The target is a bacterial protein containing a winged helix DNA-binding domain. Its binding site consists mainly of two helical stretches and a short loop, mixing hydrophobic and charged side chains.

Target sequence: MTERLRTQDDVPVGRLRGFRPRVRSIDSHADPSSPLNLDKLIHERLRLAIVSSLAVQDKLSFNDLKSLLRTTDGNLSVHARKLEDAGYISCTKTFEGRLPRSEYSLTRAGRVALERYLGHMEALITATRTGSPKPEEPKLP

Starting nanobody sequence: QLQLVESGGGLVQAGGSMRLSCAASRNIGTMQVGWHRQAPGKQRELVAKIVLDFTVYADSVKGRFTISRDNTKNTVYLQMNSLKVEDTAVYYCAALRISTQPRYWGQGTQVTVSS

This is the structural model for those sequences.
């Protein structure tokens, strides 16, 4: 059995370590340009596409989304469910004739999250091009 | 504080083509942007809108009109092909935040399609 003792963090800022190579941490907790602040639900290729398509078109059926996004039933179902569970999209069951039809819409929370996500992405791109983070935050309602 | 300025309108013969431009005073990459039009005596109607690369078109213009944007220039375009007399209208550029409904409008540009 191997026992792991707690080791001291040997990089304490401003302490007794002699030479102090200071990598000034970017304040990533408050910085809108930090990738750590990206919404993990929206920061996935298919989920971003789902919420973005619903932002431009108020309602889309499951089959509309599958065709538009060129994906499979299973893949779409998993990702749509994650967005629905988070409250970003809603699903209404309707019928087209006798055939059941799931229609999706972007919720208010989903619209806010998408806008915030796009603002964070824009800030990240800008910071990368300039080599330093910008203190600017994306505008949200 | 967002200003939108349309350009590119004018007189064109039926069957012709025209491209409208809308210059924004600041970055609109995080917004929904689009084009509306108002014919004499009619209500303003949606022509096209875009979020990222996803577009919606009015049925009356599908296949003839294409919306696009260049985020490096803060500019939105409307390419209008196969123009018809009924496309005669004032065309307005619009932008709105995805999460809210306050909509910003340009002053409009006249498009006149003659037979």
């Amino acid at each position: 059995m191997t026992e792991r003792l707690r080791t001291q963090d040997d990089v304490p800022v401003g302490r007794l370590r002699g030479f102090r190579p200071r990598v000034r941490s970017i304040d990533s907790h408050a910085d809108p340009s930090s990738p750590l602040n990206l919404d993990k639900l929206i920061h996935e290729r298919l989920r971003l596409a789902i919420v973005s398509s619903l932002a431009v078109q108020d309602k889309l059926s499951f089959n509309d989304l599958k065709s538009l996004l060129r994906t499979t039933d299973g893949n779409l179902s998993v990702h749509a469910r994650k967005l629905e569970d988070a409250g970003y999209i809603s699903c209404t069951k309707t019928f087209e004739g006798r055939l059941p039809r799931s229609e999706y819409s972007l919720t208010r929370a989903g619209r806010v999250a998408l806008e915030r996500y796009l603002g964070h992405m824009e800030a990240l791109i800008t910071a990368t091009r300039t080599g330093s983070p910008k203190p600017e935050e994306p505008k949200l309602p | 504080q967002l200003q939108l300025v349309e350009s590119g309108g004018g007189l064109v013969q039926a069957g012709g083509s025209m491209r409208l431009s809308c210059a924004a005073s600041r970055n609109i990459g995080t917004m929904q942007v689009g084009w509306h039009r108002q014919a004499p005596g009619k209500q303003r109607e949606l022509v096209a809108k875009i979020v990222l690369d996803f577009t919606v078109y009015a049925d009356s213009v599908k296949g003839r009109f294409t919306i696009s944007r260049d985020n490096t220039k803060n500019t939105v375009y409307l390419q209008m092909n196969s123009l018809k007399v009924e496309d005669t209208a004032v065309y307005y550029c619009a932008a709105l935040r995805i999460s809210t409904q306050p909509r910003y409008w340009g002053q409009g540009t006249q498009v006149t399609v003659s037979s």

Numbering runs sequentially along each chain, not by an antibody scheme. All structures and outcomes here come from computed models of the complex, not from measurements.

Initially, the binder's CDR2 loop lies around target S52 and V56, CDR1 reaches target E122, and CDR3 meets target R111 and E115. Each step makes swaps in the incumbent, the best binder so far.

## Step 1: I50R/V51D

What happens when I50R/V51D puts two charges into CDR2? The modelled interaction gets weaker, so the starting design stays. Binder V51 rests against target A55 and V56, whereas D51, in a different pose, lies near the acidic target E122. R50 finds no lasting partner. Lost packing and charge repulsion are plausible causes.

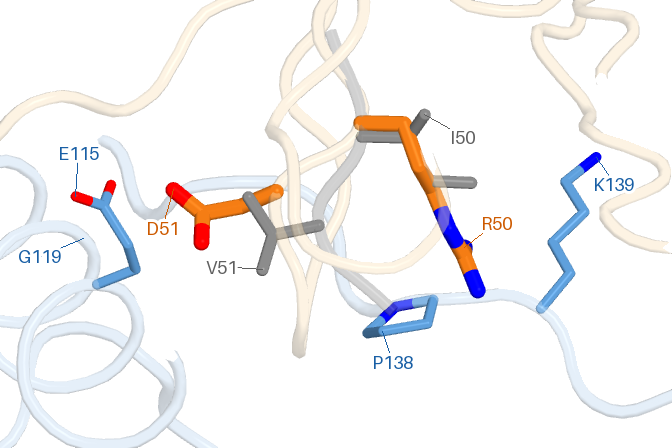
I50R/V51D near target E115 and G119, with the old binder overlaid on the new pose, old side chains gray, new ones orange and target residues blue. Dashes in these pictures mark polar contacts in a single prediction; a bond that most other predictions lack is treated as absent in the text.

## Step 2: V51F/V56A

How does V51F/V56A, enlarging one valine and shrinking another, fare? It comes out ahead in the prediction and becomes the incumbent. Binder F51 spans target S52, V56, L114 and L118, while A56 still touches target V56 and Q57. In the shifted pose, the binder's T55 backbone gains a hydrogen bond to target Q57. Either swap could be responsible.

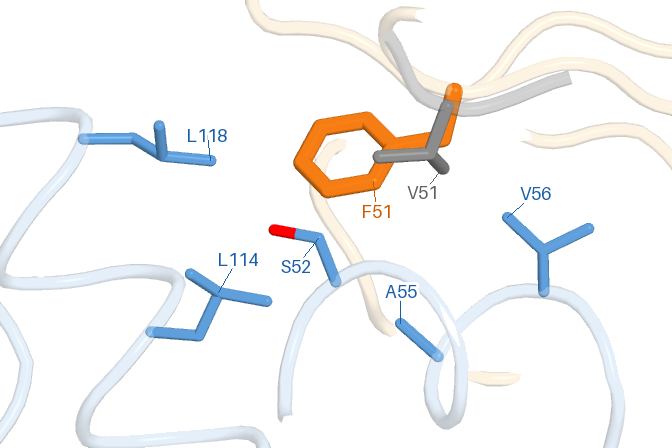
V51F among target S52, V56, L114 and L118, with the old binder overlaid on the new pose.

## Step 3: I98A/P102M

What does I98A/P102M do in CDR3? It is expected to hurt badly and is dropped. Shortening binder I98 gives up target L114, and neighboring R97 loses its salt bridge to target E115. M102 makes no steady contact, though removing a proline may alter the loop's shape.

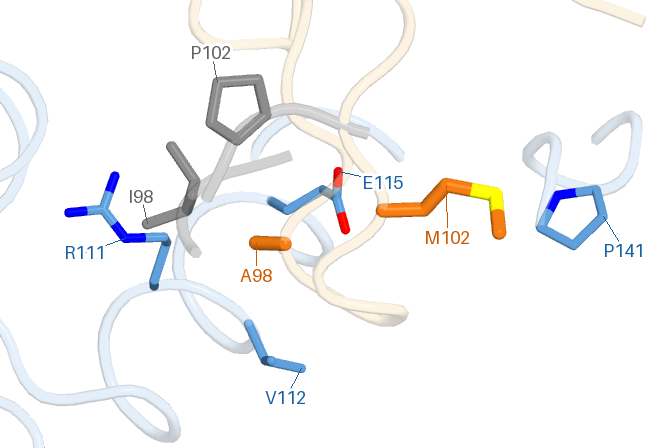
I98A/P102M with target R111, V112 and E115, the old binder overlaid on the new pose.

## Step 4: T30Y/R103W

What comes of adding aromatic rings through T30Y/R103W? The variant comes out behind in the prediction and is set aside. Binder T30 touches target L118 and hydrogen-bonds to target E122, but Y30 only leans on E122. W103 stays clear of the target. The small threonine may fit this spot better.

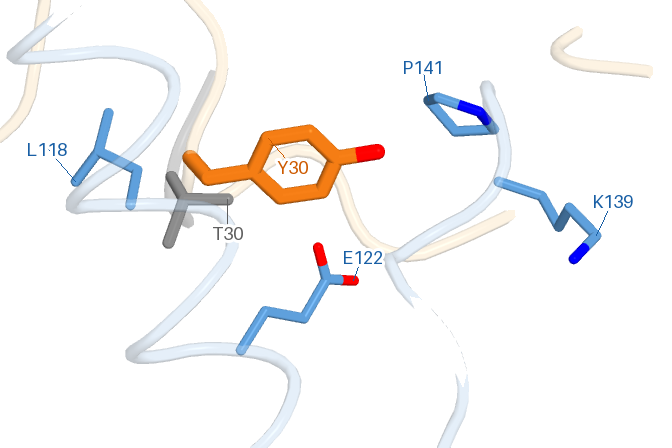
T30Y beside target L118 and E122.

## Step 5: F51V/P102E

What if F51V/P102E restores the valine and adds an acid? The modelled interaction gets stronger, and both swaps carry forward. Binder V51 returns to target A55 and V56, L52 reaches target L48, and the I98 backbone gains a hydrogen bond to target E115. E102 has no stable partner, so any contribution from it is probably indirect.

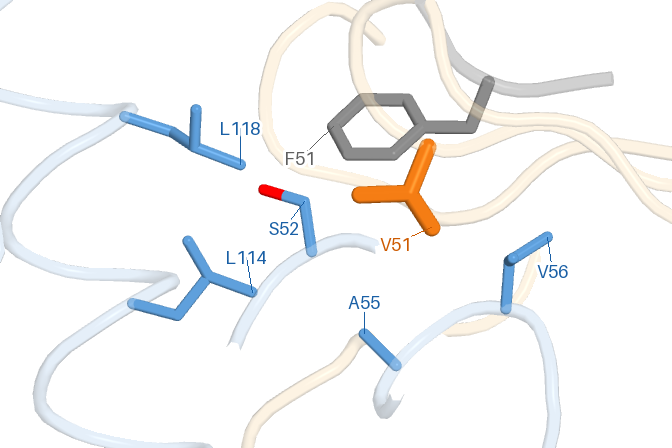
F51V with target A55, V56, L114 and L118.

## Step 6: I50W/R97H/I98P

How does the binder respond to I50W/R97H/I98P? It is far less likely to bind, by the model, and the incumbent stays. No reliable pose emerges. In the incumbent, the I98 backbone hydrogen-bonds to target R111 and E115. Proline lacks an amide hydrogen and restricts the backbone, so it could disrupt that arrangement, though the other swaps may share the blame.

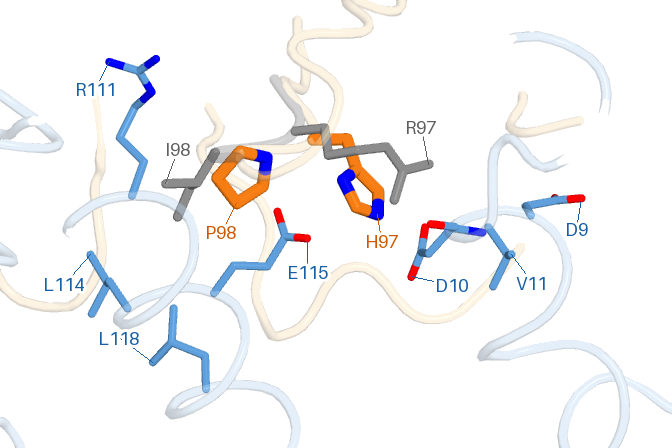
I98P and R97H, placed on the earlier pose near target R111, L114 and E115.

## Step 7: V51F/A56E

What happens when phenylalanine returns in V51F/A56E? The pair is predicted to be harmful and is not kept. Binder F51 again reaches target L114 and L118, but E56 loses target V56, and L52 loses target L48. Broader packing at one position does not guarantee a better interface.

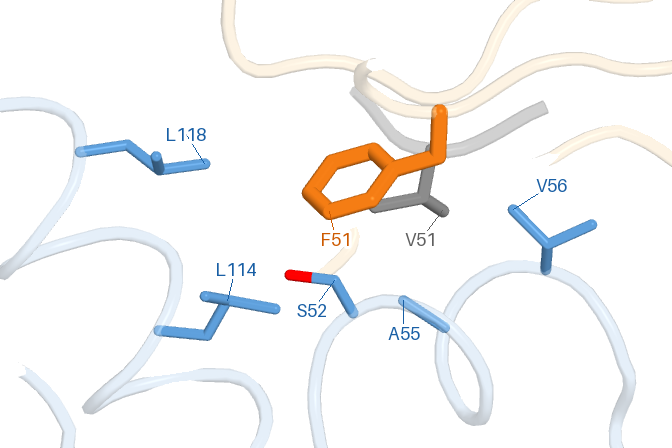
V51F among target S52, A55, V56, L114 and L118.

## Step 8: R26Y/V51Q/S99D

Where does R26Y/V51Q/S99D lead? The modelled interaction gets much weaker, leaving the incumbent in place. Binder S99 hydrogen-bonds to target E115, whereas D99 loses those bonds and probably repels the glutamate. The polar Q51 also gives up target A55, while binder position 26 remains without a steady contact.

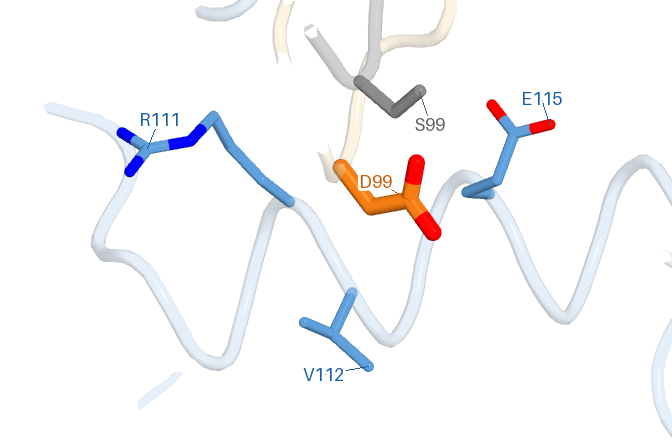
S99D beside target R111, V112 and E115.

## Step 9: F54V/Q101Y

What follows when F54V/Q101Y removes one ring and adds another? The pair is predicted to be harmless but brings no gain, so the incumbent stays. Binder F54 touches target A49 and S52, while V54 touches target S52, S53 and V56. Y101 keeps the glutamine's contact with target R111 and adds a hydrogen bond.

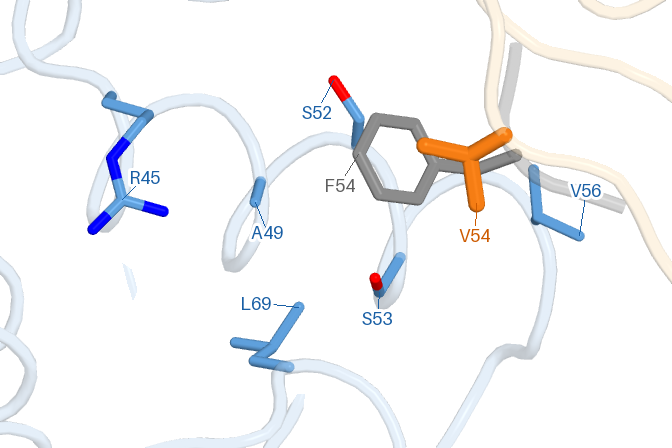
F54V with target A49, S52, S53 and V56.

## Step 10: Q32R/F54V/Q101Y

What if arginine joins that pair, giving Q32R/F54V/Q101Y? The set is predicted to be helpful, and all three swaps enter the incumbent. Binder Q32 only grazes target A55 and V56, but R32 hydrogen-bonds to both backbones and forms a salt bridge with target D58. V54 and Y101 pack as in step 9. Since that pair alone is neutral, the gain points to the long, positively charged arginine.

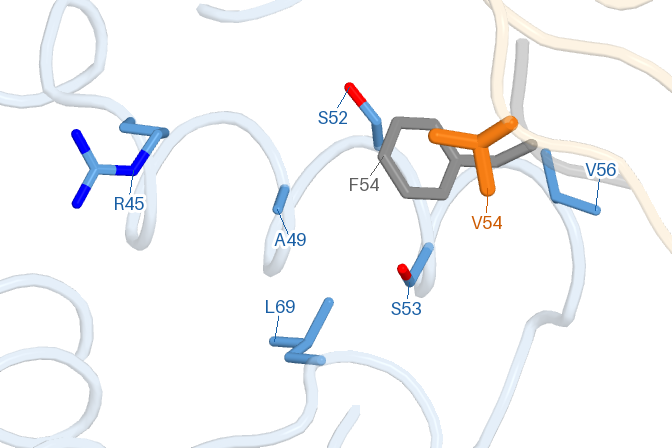
F54V beside target S52, S53 and V56.

## Step 11: R26S/V54W

How does a larger ring fare in R26S/V54W? This design is less likely to bind, by the model, and is discarded. Binder W54 adds target A49, L68 and L69, plus a hydrogen bond to target S52, while S26 holds nothing. However, the pose shifts and R32 loses its bond to the target V56 backbone, which may outweigh the extra packing.

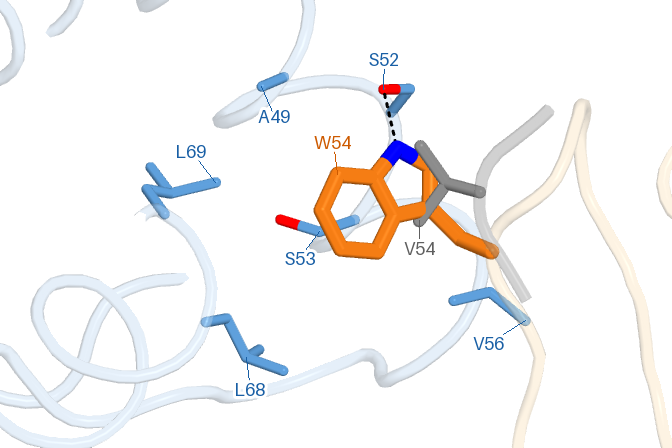
V54W among target A49, S52, L68 and L69.

## Step 12: R97K/Y104Q

What does R97K/Y104Q change? It comes out level in the prediction and is not adopted. Binder R97 only brushes target E115, whereas K97 forms a salt bridge with it. Position 104 has no lasting contact either way. Lysine seems an adequate substitute, perhaps because it preserves the charge.

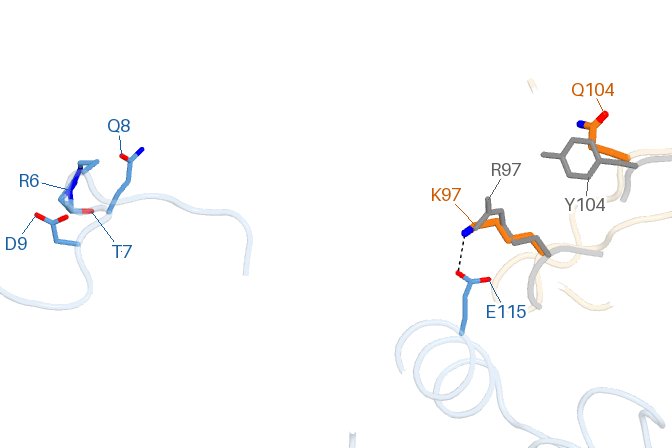
R97K/Y104Q with target D9 and E115.

## Step 13: V51A/V54F

What if V51A/V54F redistributes bulk within CDR2? The change is expected to hurt, so both valines stay. Binder A51 loses target A55 and scarcely reaches target V56, while F54 extends to target A49, L68 and L69. As in step 11, R32 loses a backbone partner, suggesting that a large ring at 54 competes with the arginine's placement.

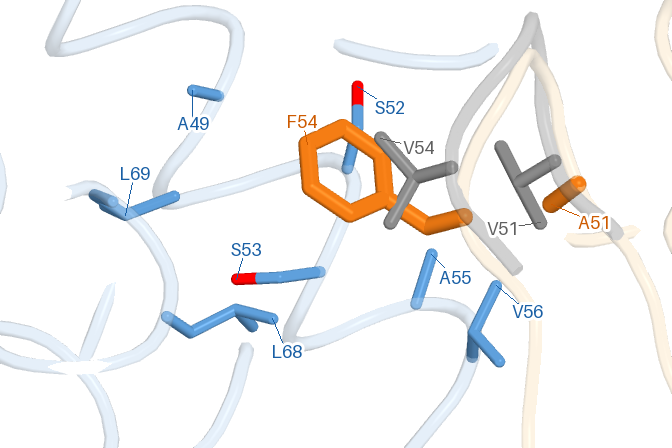
V51A/V54F with target A55, V56, L68 and L69.

## Step 14: G29S/R97E

What is the effect of G29S/R97E, which reverses a charge? It is predicted to be very harmful and is rejected. The model settles on no trustworthy pose, so new contacts cannot explain the result. Binder E97 might repel target E115, and replacing G29, which skims target L118 and E122, might strain CDR1.

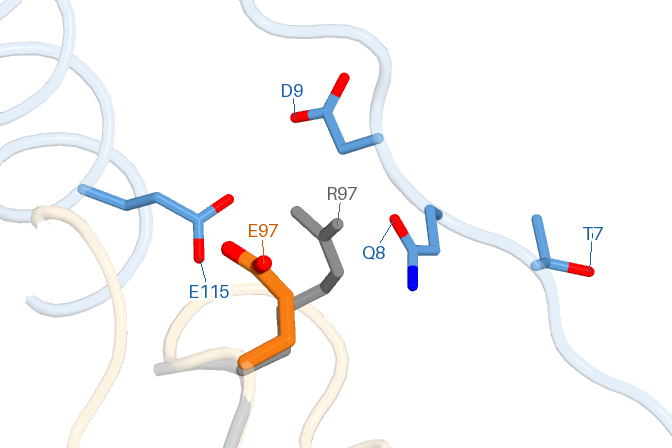
R97E, placed on the earlier pose near target D9 and E115.

## Step 15: L52V/R97N

How do the shorter side chains of L52V/R97N perform? They come out far behind in the prediction, and neither is kept. Binder V52 retains target L118 but loses target L48. N97 hydrogen-bonds to target E115, yet the I98 and S99 backbones lose their bonds to it. Both reduced hydrophobic reach and lost charge may matter.

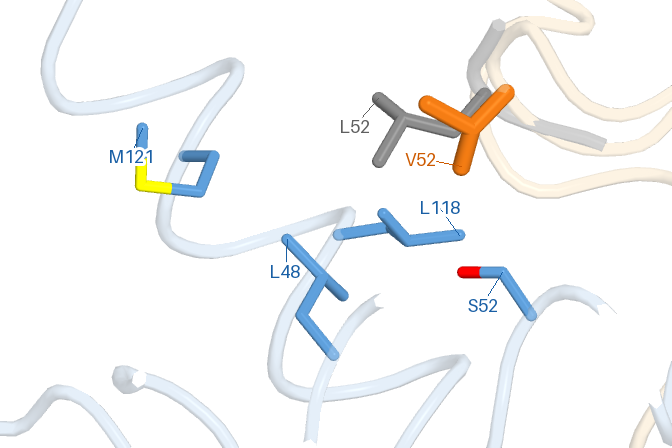
L52V beside target L48, L118 and M121.

## Step 16: G29A/L52R

What happens with G29A/L52R? The modelled interaction gets far weaker, with no dependable pose, and the incumbent stands. Binder L52 sits against target L48 and L118, a hydrophobic setting that probably suits arginine poorly. As in step 14, replacing the flexible G29 may also contribute.

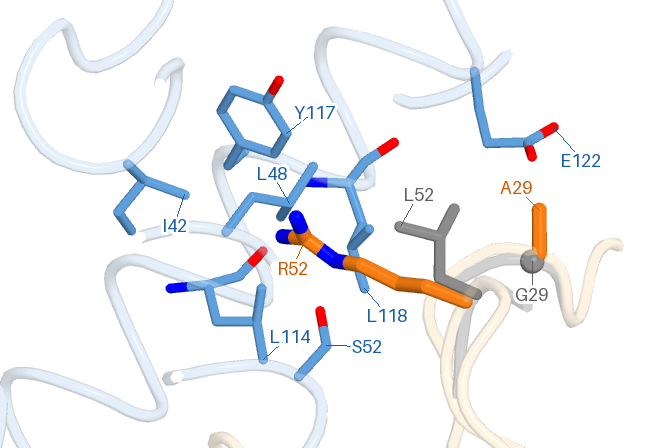
G29A/L52R, placed on the earlier pose near target L48, L118 and E122.

## Step 17: L52I/Y104L

How does L52I/Y104L compare? It is expected to make little difference, so the incumbent remains. Binder I52 keeps target L118 and loses target L48, while L104 has no steady partner. Valine loses the same contact in step 15, so that loss alone seems unlikely to explain the large setback there.

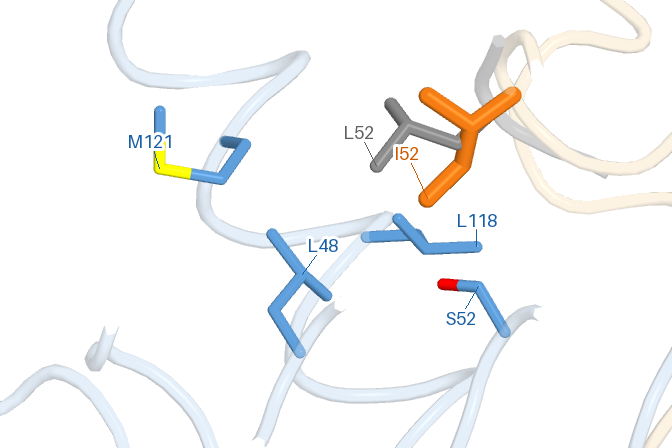
L52I beside target L48, L118 and M121.

## The resulting design

The best design comes from step 10. It carries Q32R/F54V/V56A/Q101Y/P102E and comes out far ahead of the start in the prediction, with a confidently modelled interface.

Final sequence: QLQLVESGGGLVQAGGSMRLSCAASRNIGTMRVGWHRQAPGKQRELVAKIVLDVTAYADSVKGRFTISRDNTKNTVYLQMNSLKVEDTAVYYCAALRISTYERYWGQGTQVTVSS

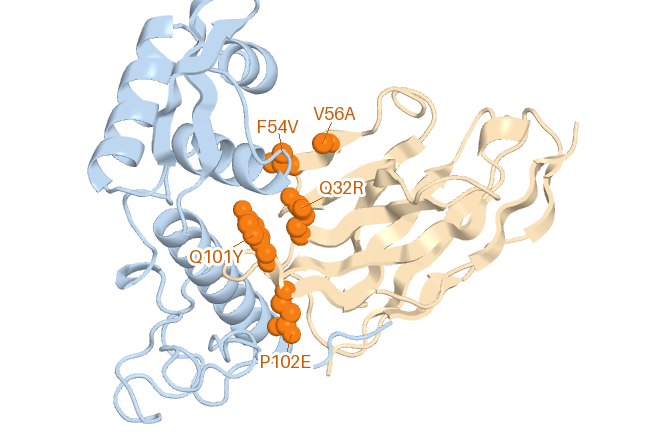
The whole final complex, with the target pale blue, the binder pale orange and side chains that differ from the start as orange spheres.

## What this target wants

The predictions most clearly favor arginine at binder position 32, reaching target D58 and the backbones of target A55 and V56. Other preferences rest on combined swaps and are less certain. In CDR2, they point to modest hydrophobic side chains: valine at 51 and 54 around target V56, leucine or isoleucine at 52 against target L118, and alanine at 56 beside target Q57.

In CDR3, the favored binder has arginine or lysine at 97, I98 and S99 hydrogen-bonding to target R111 and E115, and Y101 resting on target R111. In CDR1, it keeps N27 bonded to target E122, glycine at 29 and T30 against target L118.

The predictions argue against acids at binder 97 or 99, charges at 51 or 52, alanine or proline at 98, and large rings at 54 once R32 is present.